Changing a minibinder against the hydrogenase chaperone HybE

The target is the [NiFe]-hydrogenase assembly chaperone HybE from a Rhodocyclales bacterium.

Target sequence: MAVRIFAQDPSPQVEQAFRRIEAERMAGLPFCNAALRVEAVGFSLHDDQWLGALVTPWTLNLLLLPARAETWIGAPEGRRLMIAYPAGEFAFLGGEEEEIGEYLACPLFAAMAQFDDQQTARLTAHASLIALLQGSAVPAHDPGKVESPSRRRLFVPGS

Starting binder sequence: MDFREELLEILKELLRQMMKLWNDFFENDDNDEEDWEEFYKYRQKIEKELLEVIKMFIKEEESEQ

Predicted complex (target, then binder):
Amino acid sequence: MAVRIFAQDPSPQVEQAFRRIEAERMAGLPFCNAALRVEAVGFSLHDDQWLGALVTPWTLNLLLLPARAETWIGAPEGRRLMIAYPAGEFAFLGGEEEEIGEYLACPLFAAMAQFDDQQTARLTAHASLIALLQGSAVPAHDPGKVESPSRRRLFVPGS
Amino acid sequence: MDFREELLEILKELLRQMMKLWNDFFENDDNDEEDWEEFYKYRQKIEKELLEVIKMFIKEEESEQ
Repeated sequence: MAVRIFAQDPSPQVEQAFRRIEAERMAGLPFCNAALRVEAVGFSLHDDQWLGALVTPWTLNLLLLPARAETWIGAPEGRRLMIAYPAGEFAFLGGEEEEIGEYLACPLFAAMAQFDDQQTARLTAHASLIALLQGSAVPAHDPGKVESPSRRRLFVPGS
Repeated sequence: MDFREELLEILKELLRQMMKLWNDFFENDDNDEEDWEEFYKYRQKIEKELLEVIKMFIKEEESEQ
């Protein structure tokens, strides 16, 4: 497991990694939205880590990548790390790709079929980053809770 | 309150709801296939609402041009 430290905006490397994933594993799948392309959005430094968003034809994620080794806290594969932002606590999952090393991902959209164009997806990514970093005065509504104790299934899109 | 600011506050609330759903679901390791199906159903509902807010935000930006 390699941790890569980025002294500069990691967007080019993030895009390279996910364009490879698209070409090798995702192209032609029915849930991939052909109107969209891989695009890194809004990467900037927050608490000595790179925070940005990643638009792909199959998901929209927030990503964290290392800016300093001393402050990087990774998550083992399949494990989550809760990270506090002004908007609340967000669960990030550990990942690793050859071009970028270890990273953390927080899924915002698990499916992209409803996006008509890249501009809408990009604006969604930008607005989500703004909302994450600016707090809210309105108490959270409970969307409902799934309660079932008995069995577990992990779905991990190819890594 | 500005309409744009109102849309942003709704977006923040929906993001918080999505993360609470995600967080509450994964507190329990014993989720079965029906639990996953229900989780994705609720998540899809929140995602749809998020996109509707984003579309309103885009319309508001265009009307100011």

Nothing here is measured experimentally: the structures and the effects on binding are all computational predictions.

After Asn31Asp in the binder, the predicted affinity for the target is higher. Neither side chain at this loop position makes a steady target contact. The binder shifts, and its Arg16 settles against target Ala87, while its Trp22 leaves target Ala91 and Leu93 and its Arg43 loses a backbone hydrogen bond to target Pro107. The added negative charge may suit nearby target arginines, but the contacts do not explain the gain. This mutant becomes the template, the best design so far, on which further changes are made.

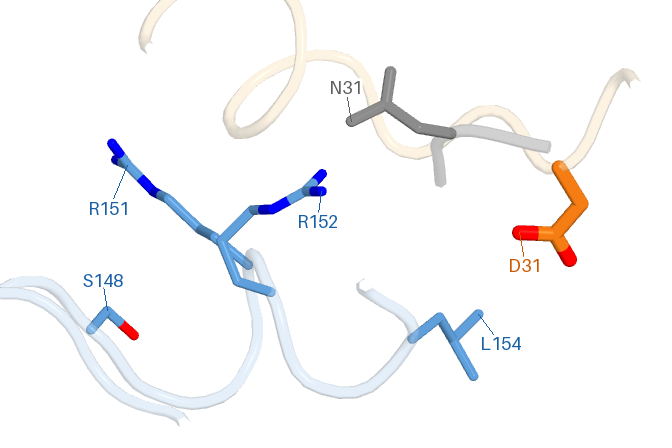
Asn31Asp near target Ser148, Arg151, Arg152 and Leu154, with the old side chain gray, the new one orange and target residues blue. Only one of the repeated predictions is pictured each time, with dashes for its possible hydrogen bonds; the description keeps to bonds found in a majority of the models.

The predicted effect of Arg16Tyr + Met18Phe + Tyr40Pro on binding is strongly negative. In the template's first helix, Arg16 hydrogen bonds to the backbone of target Ala87 and Met18 grazes target Leu108, while Tyr40 in the second helix has no steady target contact. The mutant cannot be placed on the target reliably, so its contacts are unknown. A proline inside a helix is an obvious suspect, but either new aromatic ring could contribute. The template stays.

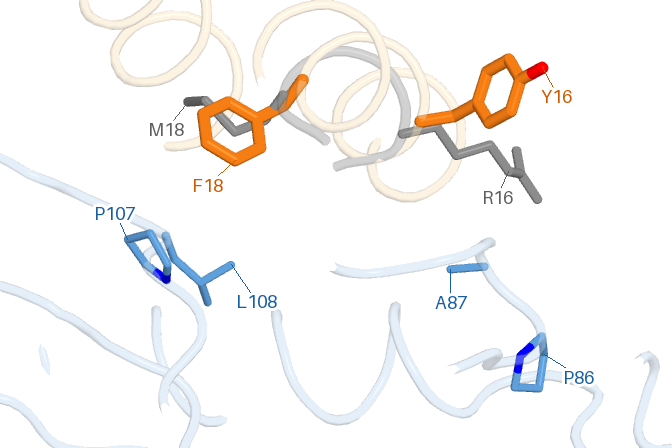
Arg16Tyr and Met18Phe laid onto the template's pose, with target Pro86, Ala87, Pro107 and Leu108.

What Lys12Arg + Phe26Trp produces is tighter predicted binding. Binder Lys12 rests on target Ala131 and Gln134; the arginine hydrogen bonds to both backbones and also reaches target Ala87. A guanidinium group offers several donors, which suits exposed carbonyls at the end of a helix. Binder Trp26 keeps the phenylalanine's contact with target Arg80 and trades target Phe155 for Arg152, and a broad indole is a natural partner for arginines. The pose shifts, and either change could be responsible. Both go into the template.

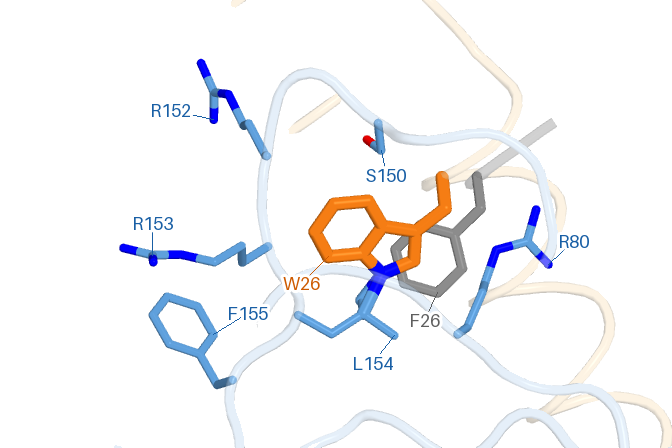
Phe26Trp with target Arg80, Arg152, Phe155 and their neighbors.

Asp29Gln + Phe57Glu, and its consequence for complex formation: a predicted loss. The binder's loop residue Asp29 only brushes target Arg151, while Phe57 in the second helix lies against target Ala127. Neither replacement holds a steady contact. The binder moves, bringing its Phe3 and Leu11 onto target Ala127 and its Lys55 into a salt bridge with target Asp116, but these do not compensate. A carboxylate is plausibly a poor cover for a nonpolar patch, though the charge lost at 29 may also count. Neither change is kept.

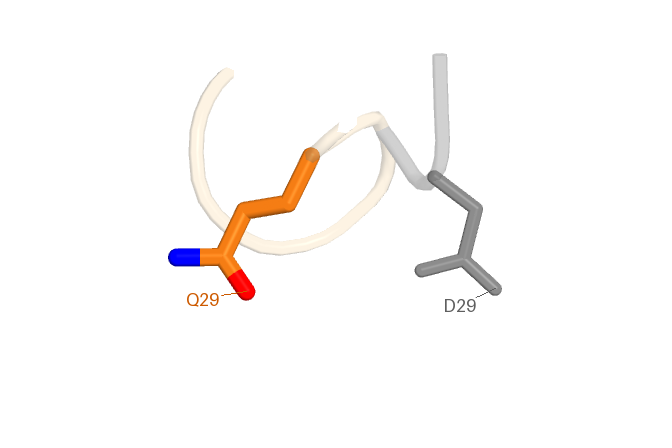
Asp29Gln with the old binder laid onto the new pose, and no target residue close enough to draw.

Following Arg43Leu, the binder is predicted to hold the target less tightly. Arg43 in its second helix lies against target Ala110, which the shorter leucine hardly reaches. In the shifted pose, binder Leu11, Met18 and Trp26 pick up target Ala127, Leu108 and Ala91 respectively, while binder Phe57 leaves Ala127. Arginine's reach or polarity seems more useful beside this target loop than extra hydrophobicity, and it stays.

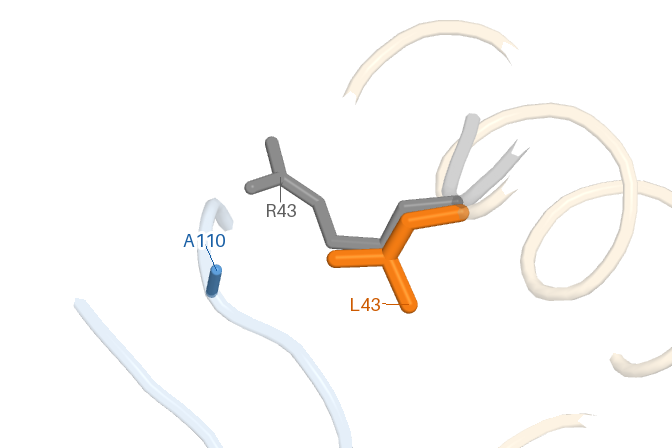
Arg43Leu beside target Ala110, with the old binder laid onto the new pose.

After Met18Trp + Glu47Met + Ile54Asp, the predicted affinity is much lower. In the template, Met18 skims target Pro107 and Leu108, Glu47 lies on target Phe109 and hydrogen bonds to the backbone of Ala110, and Ile54 covers target Thr124 and Ala127. No trustworthy pose emerges for the mutant. Added bulk at 18, removal of the carboxylate at 47 and a charge on the nonpolar face at 54 are all plausible causes. All three changes are dropped.

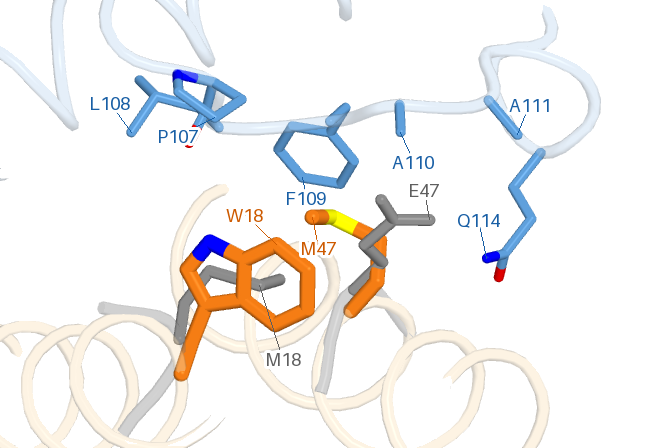
Glu47Met and Met18Trp laid onto the template's pose, with the target stretch from Pro107 to Ala111, and Gln114.

The effect of Met18Arg alone on modelled binding is strongly negative. The arginine makes a hydrogen bond to the backbone of target Leu108, where the methionine makes only light contact, but the pose shifts and binder Arg12 comes off target Ala87. One hydrogen bond probably cannot pay for a large charged group in these nonpolar surroundings. The binder keeps Met18, which seems to matter more than its sparse target contacts suggest.

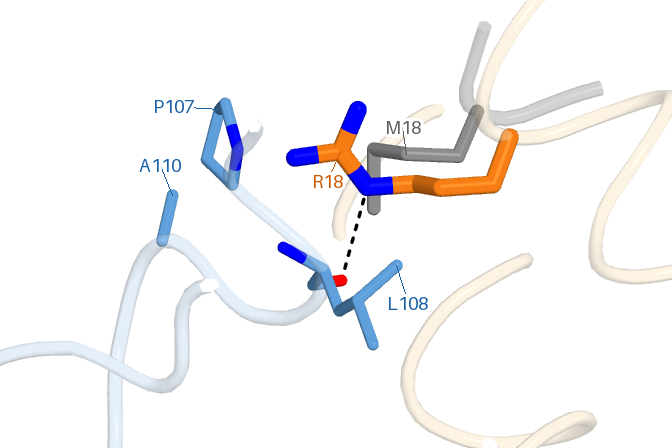
Met18Arg with target Pro107, Leu108 and Ala110.

Leu11Ala + Trp22Leu + Ile54Val produces much weaker predicted binding. Each binder side chain gets smaller and gives something up: position 11 nearly loses target Ala131, position 22 nearly loses target Pro107, and position 54 keeps target Thr124 but not Ala127. Binder Phe57 also leaves Ala127 as the pose moves. The combined thinning of nonpolar contact is the likely problem, though no single change can be blamed. The template is unchanged.

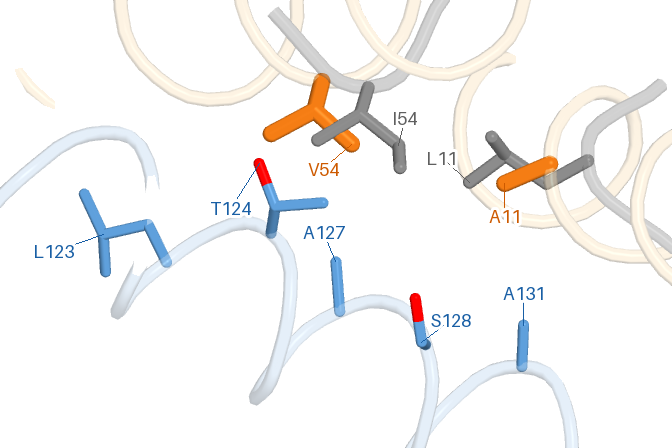
Ile54Val and Leu11Ala with target Leu123, Thr124, Ala127, Ser128 and Ala131.

For Arg12Tyr + Glu27Leu, the predicted consequence for the complex is a loss. Binder Tyr12 lies across target Ala127, Ile130 and Ala131, without the arginine's backbone hydrogen bonds. Binder Leu27 still touches target Arg80 but gives up the glutamate's salt bridge to it, along with an unfavorable closeness to target Glu147. The binder shifts, and its Arg16 moves its hydrogen bond from target Ala87 to Ala131. Nonpolar contact appears not to make up for the polar links, and the mutant is set aside.

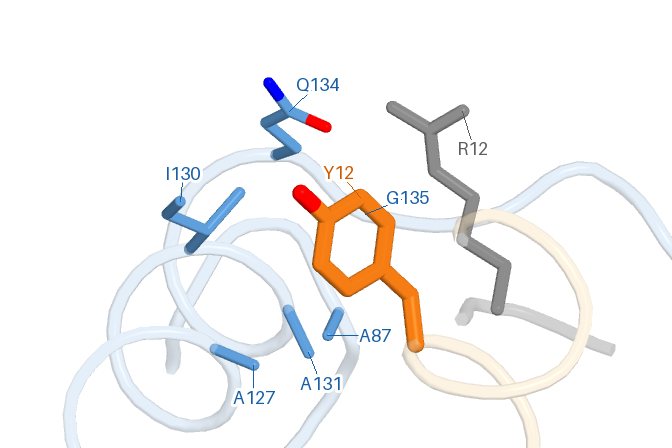
Arg12Tyr with target Ala87, Ala127, Ile130, Ala131, Gln134 and Gly135.

Following Arg4Val + Ile54Tyr, the binder is expected to bind far less tightly. Its Arg4 has only a marginal contact with target Gln134, which valine loses. Binder Tyr54 keeps target Thr124 and Ala127, adds Phe109 and Ser128, and hydrogen bonds to that serine. The richer contacts do not explain the result. The ring may be too large for this spot, or Arg4 may matter in some other way. Neither change is carried forward.

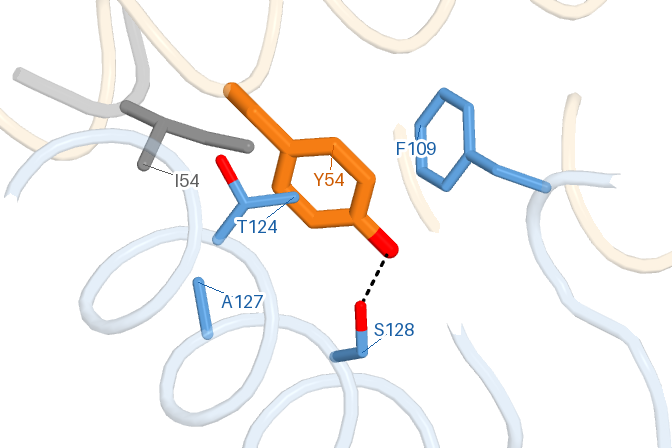
Ile54Tyr with target Phe109, Thr124, Ala127 and Ser128.

After Leu51Asp, the computed affinity is much lower. Leu51 in the binder's second helix sits against target Gln114 and Phe115, and aspartate scarcely reaches either. This single change is easy to interpret: a short, charged side chain probably leaves the aromatic ring poorly covered and is itself costly to bury. The leucine stays.

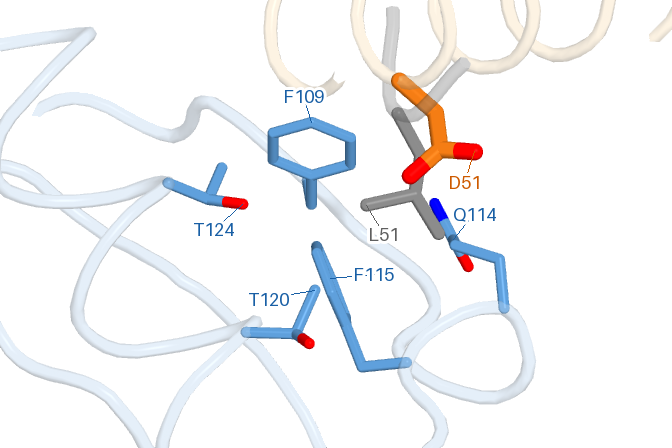
Leu51Asp with target Phe109, Gln114, Phe115, Thr120 and Thr124.

The predicted effect of Leu15Met + Leu50Met is positive. Binder Leu15 touches target Phe90, and the longer, more flexible methionine extends that to target Ser128 and Leu132. Binder Met50 lies on target Phe109 just as the leucine does. The pose adjusts, so binder Leu11 gains target Ala127 and Ile54 gains target Leu123, while Phe57 loses Ala127. Better filling around position 15 is an attractive explanation, but the two changes are not tested apart. Both join the template.

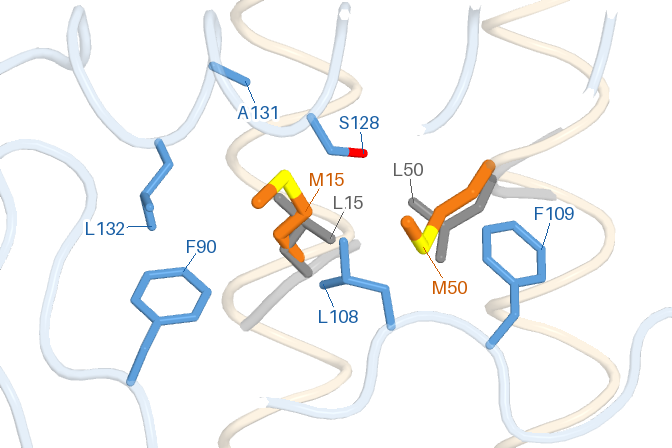
Leu15Met and Leu50Met with target Phe90, Leu108, Phe109, Ser128, Ala131 and Leu132.

What Arg16Phe + Asn23Glu produces is weaker predicted binding. Binder Phe16 lies against target Phe90 but cannot make the arginine's hydrogen bond to the backbone of target Ala87. Binder Glu23 firms up a light contact with target Met82, and binder Trp22 and Trp26 gain target Ala110 and Pro107 respectively. The extra packing may be outweighed by losing Arg16, or by placing a charge against a methionine. The template stays.

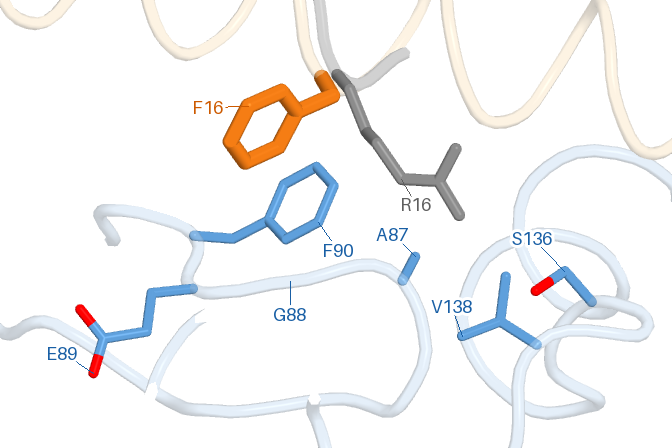
Arg16Phe with target Ala87, Gly88, Glu89, Phe90, Ser136 and Val138.

Glu9Leu + Arg12Gln makes no appreciable difference to predicted complex formation. Binder position 9 has no steady target contact either way. Although the pose shifts, binder Gln12 retains the backbone hydrogen bonds to target Ala131 and Gln134 and the contact with Ala87, losing the packing against Ala131 and Gly135. This suggests that donating hydrogen bonds matters more at 12 than carrying a positive charge. With nothing gained, the template keeps Glu9 and Arg12.

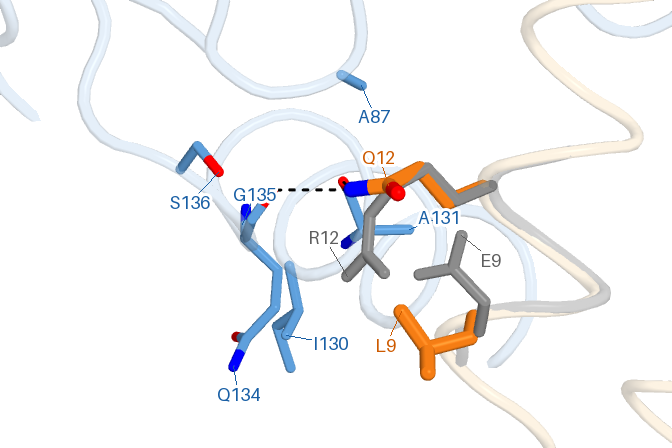
Arg12Gln and Glu9Leu with target Ala87, Ile130, Ala131 and Gln134 to Ser136.

Following Glu27Arg + Ile54Ser + Ile58Lys, the binder is predicted to bind about as tightly as the template. Binder Glu27 by now only grazes target Arg80, and Arg27 has no steady contact. Binder Ser54 gives up target Leu123 but hydrogen bonds to Thr124. Binder Lys58 keeps Leu123, adds target Gln119 and hydrogen bonds to Thr120, while binder Phe57 settles onto Leu123. The target's threonines seem able to accept polar partners in exchange for some nonpolar contact. The changes are not adopted.

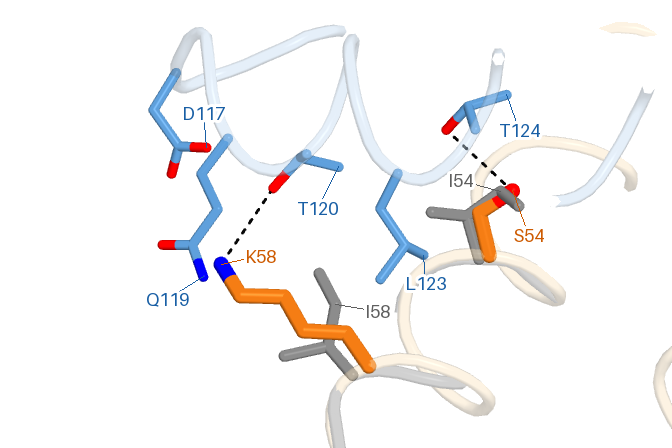
Ile58Lys and Ile54Ser with target Gln119, Thr120, Leu123 and Thr124, the old binder laid onto the new pose.

After Phe57Val, the predicted affinity is essentially the same. Both binder side chains make only glancing contact with target Leu123. The ring therefore seems dispensable in this template, at least when another nonpolar residue replaces it, unlike the earlier glutamate. Phe57 remains.

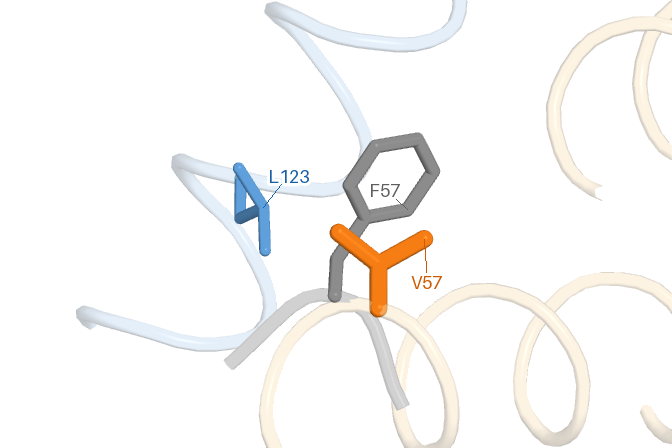
Phe57Val beside target Leu123.

The effect of Arg16Ile + Met18Ile on predicted binding is negative. Binder Ile16 touches target Gly88 and Phe90, but the hydrogen bond to target Ala87 is gone. Binder Ile18 keeps a faint contact with target Leu108 and none with Pro107, and binder Ile54 loses target Leu123. Either change could be at fault, and beta-branched residues may also suit the helix less well than the two they replace. Both are dropped.

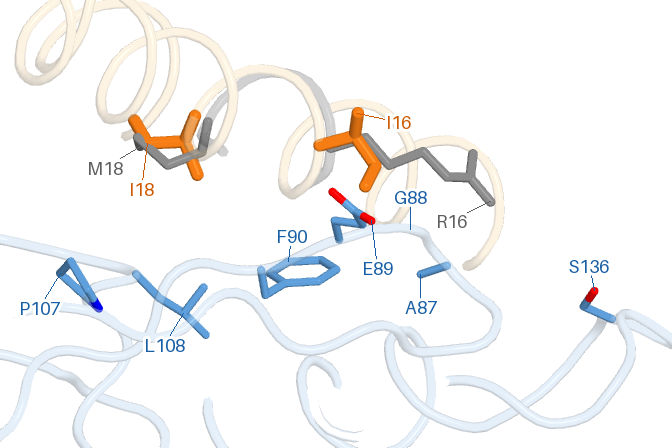
Arg16Ile and Met18Ile with target Ala87 to Phe90, Pro107 and Leu108.

Arg16His + Trp26Tyr produces much weaker predicted binding. Binder His16 preserves the hydrogen bond to the backbone of target Ala87, but not the packing against it. Binder Tyr26 keeps target Arg80 and loses Leu93, and in the shifted pose binder Arg12 no longer packs against target Ala131. That one hydrogen bond at 16 is evidently not enough to sustain the complex; arginine's length, tryptophan's breadth or both may be needed. The template is retained.

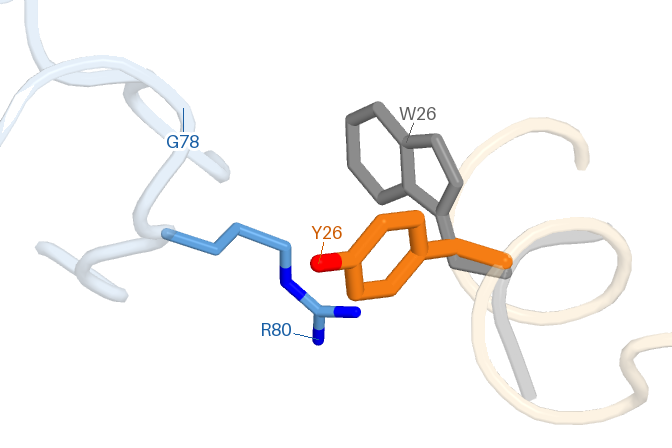
Trp26Tyr with target Gly78 and Arg80, the old binder laid onto the new pose.

For Glu27Asp + Ile54Val + Lys59Ala, the predicted consequence for the complex is a gain. Binder Asp27 forms a salt bridge with target Arg80, which the glutamate only grazes. Binder Val54 keeps target Thr124 and releases Leu123, and position 59 has no steady target contact before or after. The salt bridge is the most visible candidate for the gain, though it is not isolated. Val54 is clearly tolerated here, which points toward the changes at 11 and 22 in the earlier mutant that contains it. All three changes are kept.

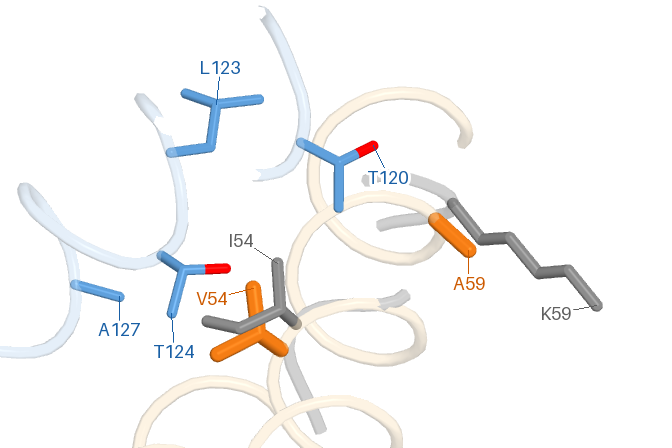
Ile54Val and Lys59Ala with target Thr120, Leu123, Thr124 and Ala127.

This mutant is the best design overall, with a confidently modelled interface and far better predicted binding than the start. It carries Lys12Arg + Leu15Met + Phe26Trp + Glu27Asp + Asn31Asp + Leu50Met + Ile54Val + Lys59Ala.

Final binder sequence: MDFREELLEILRELMRQMMKLWNDFWDNDDDDEEDWEEFYKYRQKIEKEMLEVVKMFIAEEESEQ

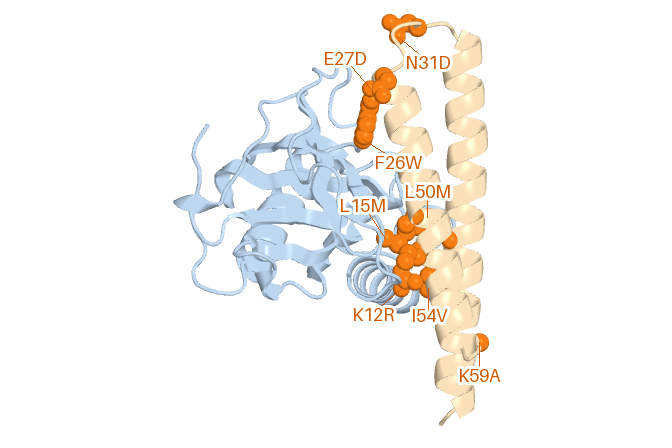
The whole final complex, with the target pale blue, the binder pale orange and side chains that differ from the start as orange spheres.

The predictions favor a nonpolar face spanning both binder helices. On the first, Leu8, Leu11, Met15 and Met19 cover the target's helix from Ala127 to Leu132 and the strand surface around Phe90, while the broad rings of Trp22 and Trp26 meet target Pro107, with Trp26 also reaching Arg80 and Leu93. On the second, Met50 covers target Phe109 and Leu51 covers Gln114 and Phe115. Binder position 54 accepts isoleucine, valine or, in one combination, serine against target Thr124, and 57 and 58 have some latitude too.

Around that face, the predictions favor well-placed polar groups on the binder: a hydrogen bond donor at 12 for the target backbone near Ala131, arginine at 16 for target Ala87, Arg43 and Glu47 at target Ala110, and aspartate at 27 for target Arg80. Aspartate at 31 helps without a steady contact.

They argue most directly against arginine at binder position 18, leucine at 43 and aspartate at 51. Every mutant that replaces Arg16 or Met18 is also predicted to bind less well, as are those with tyrosine or aspartate at 54, a proline in the second helix, or smaller residues at both 11 and 22, although most of that evidence comes from combined changes.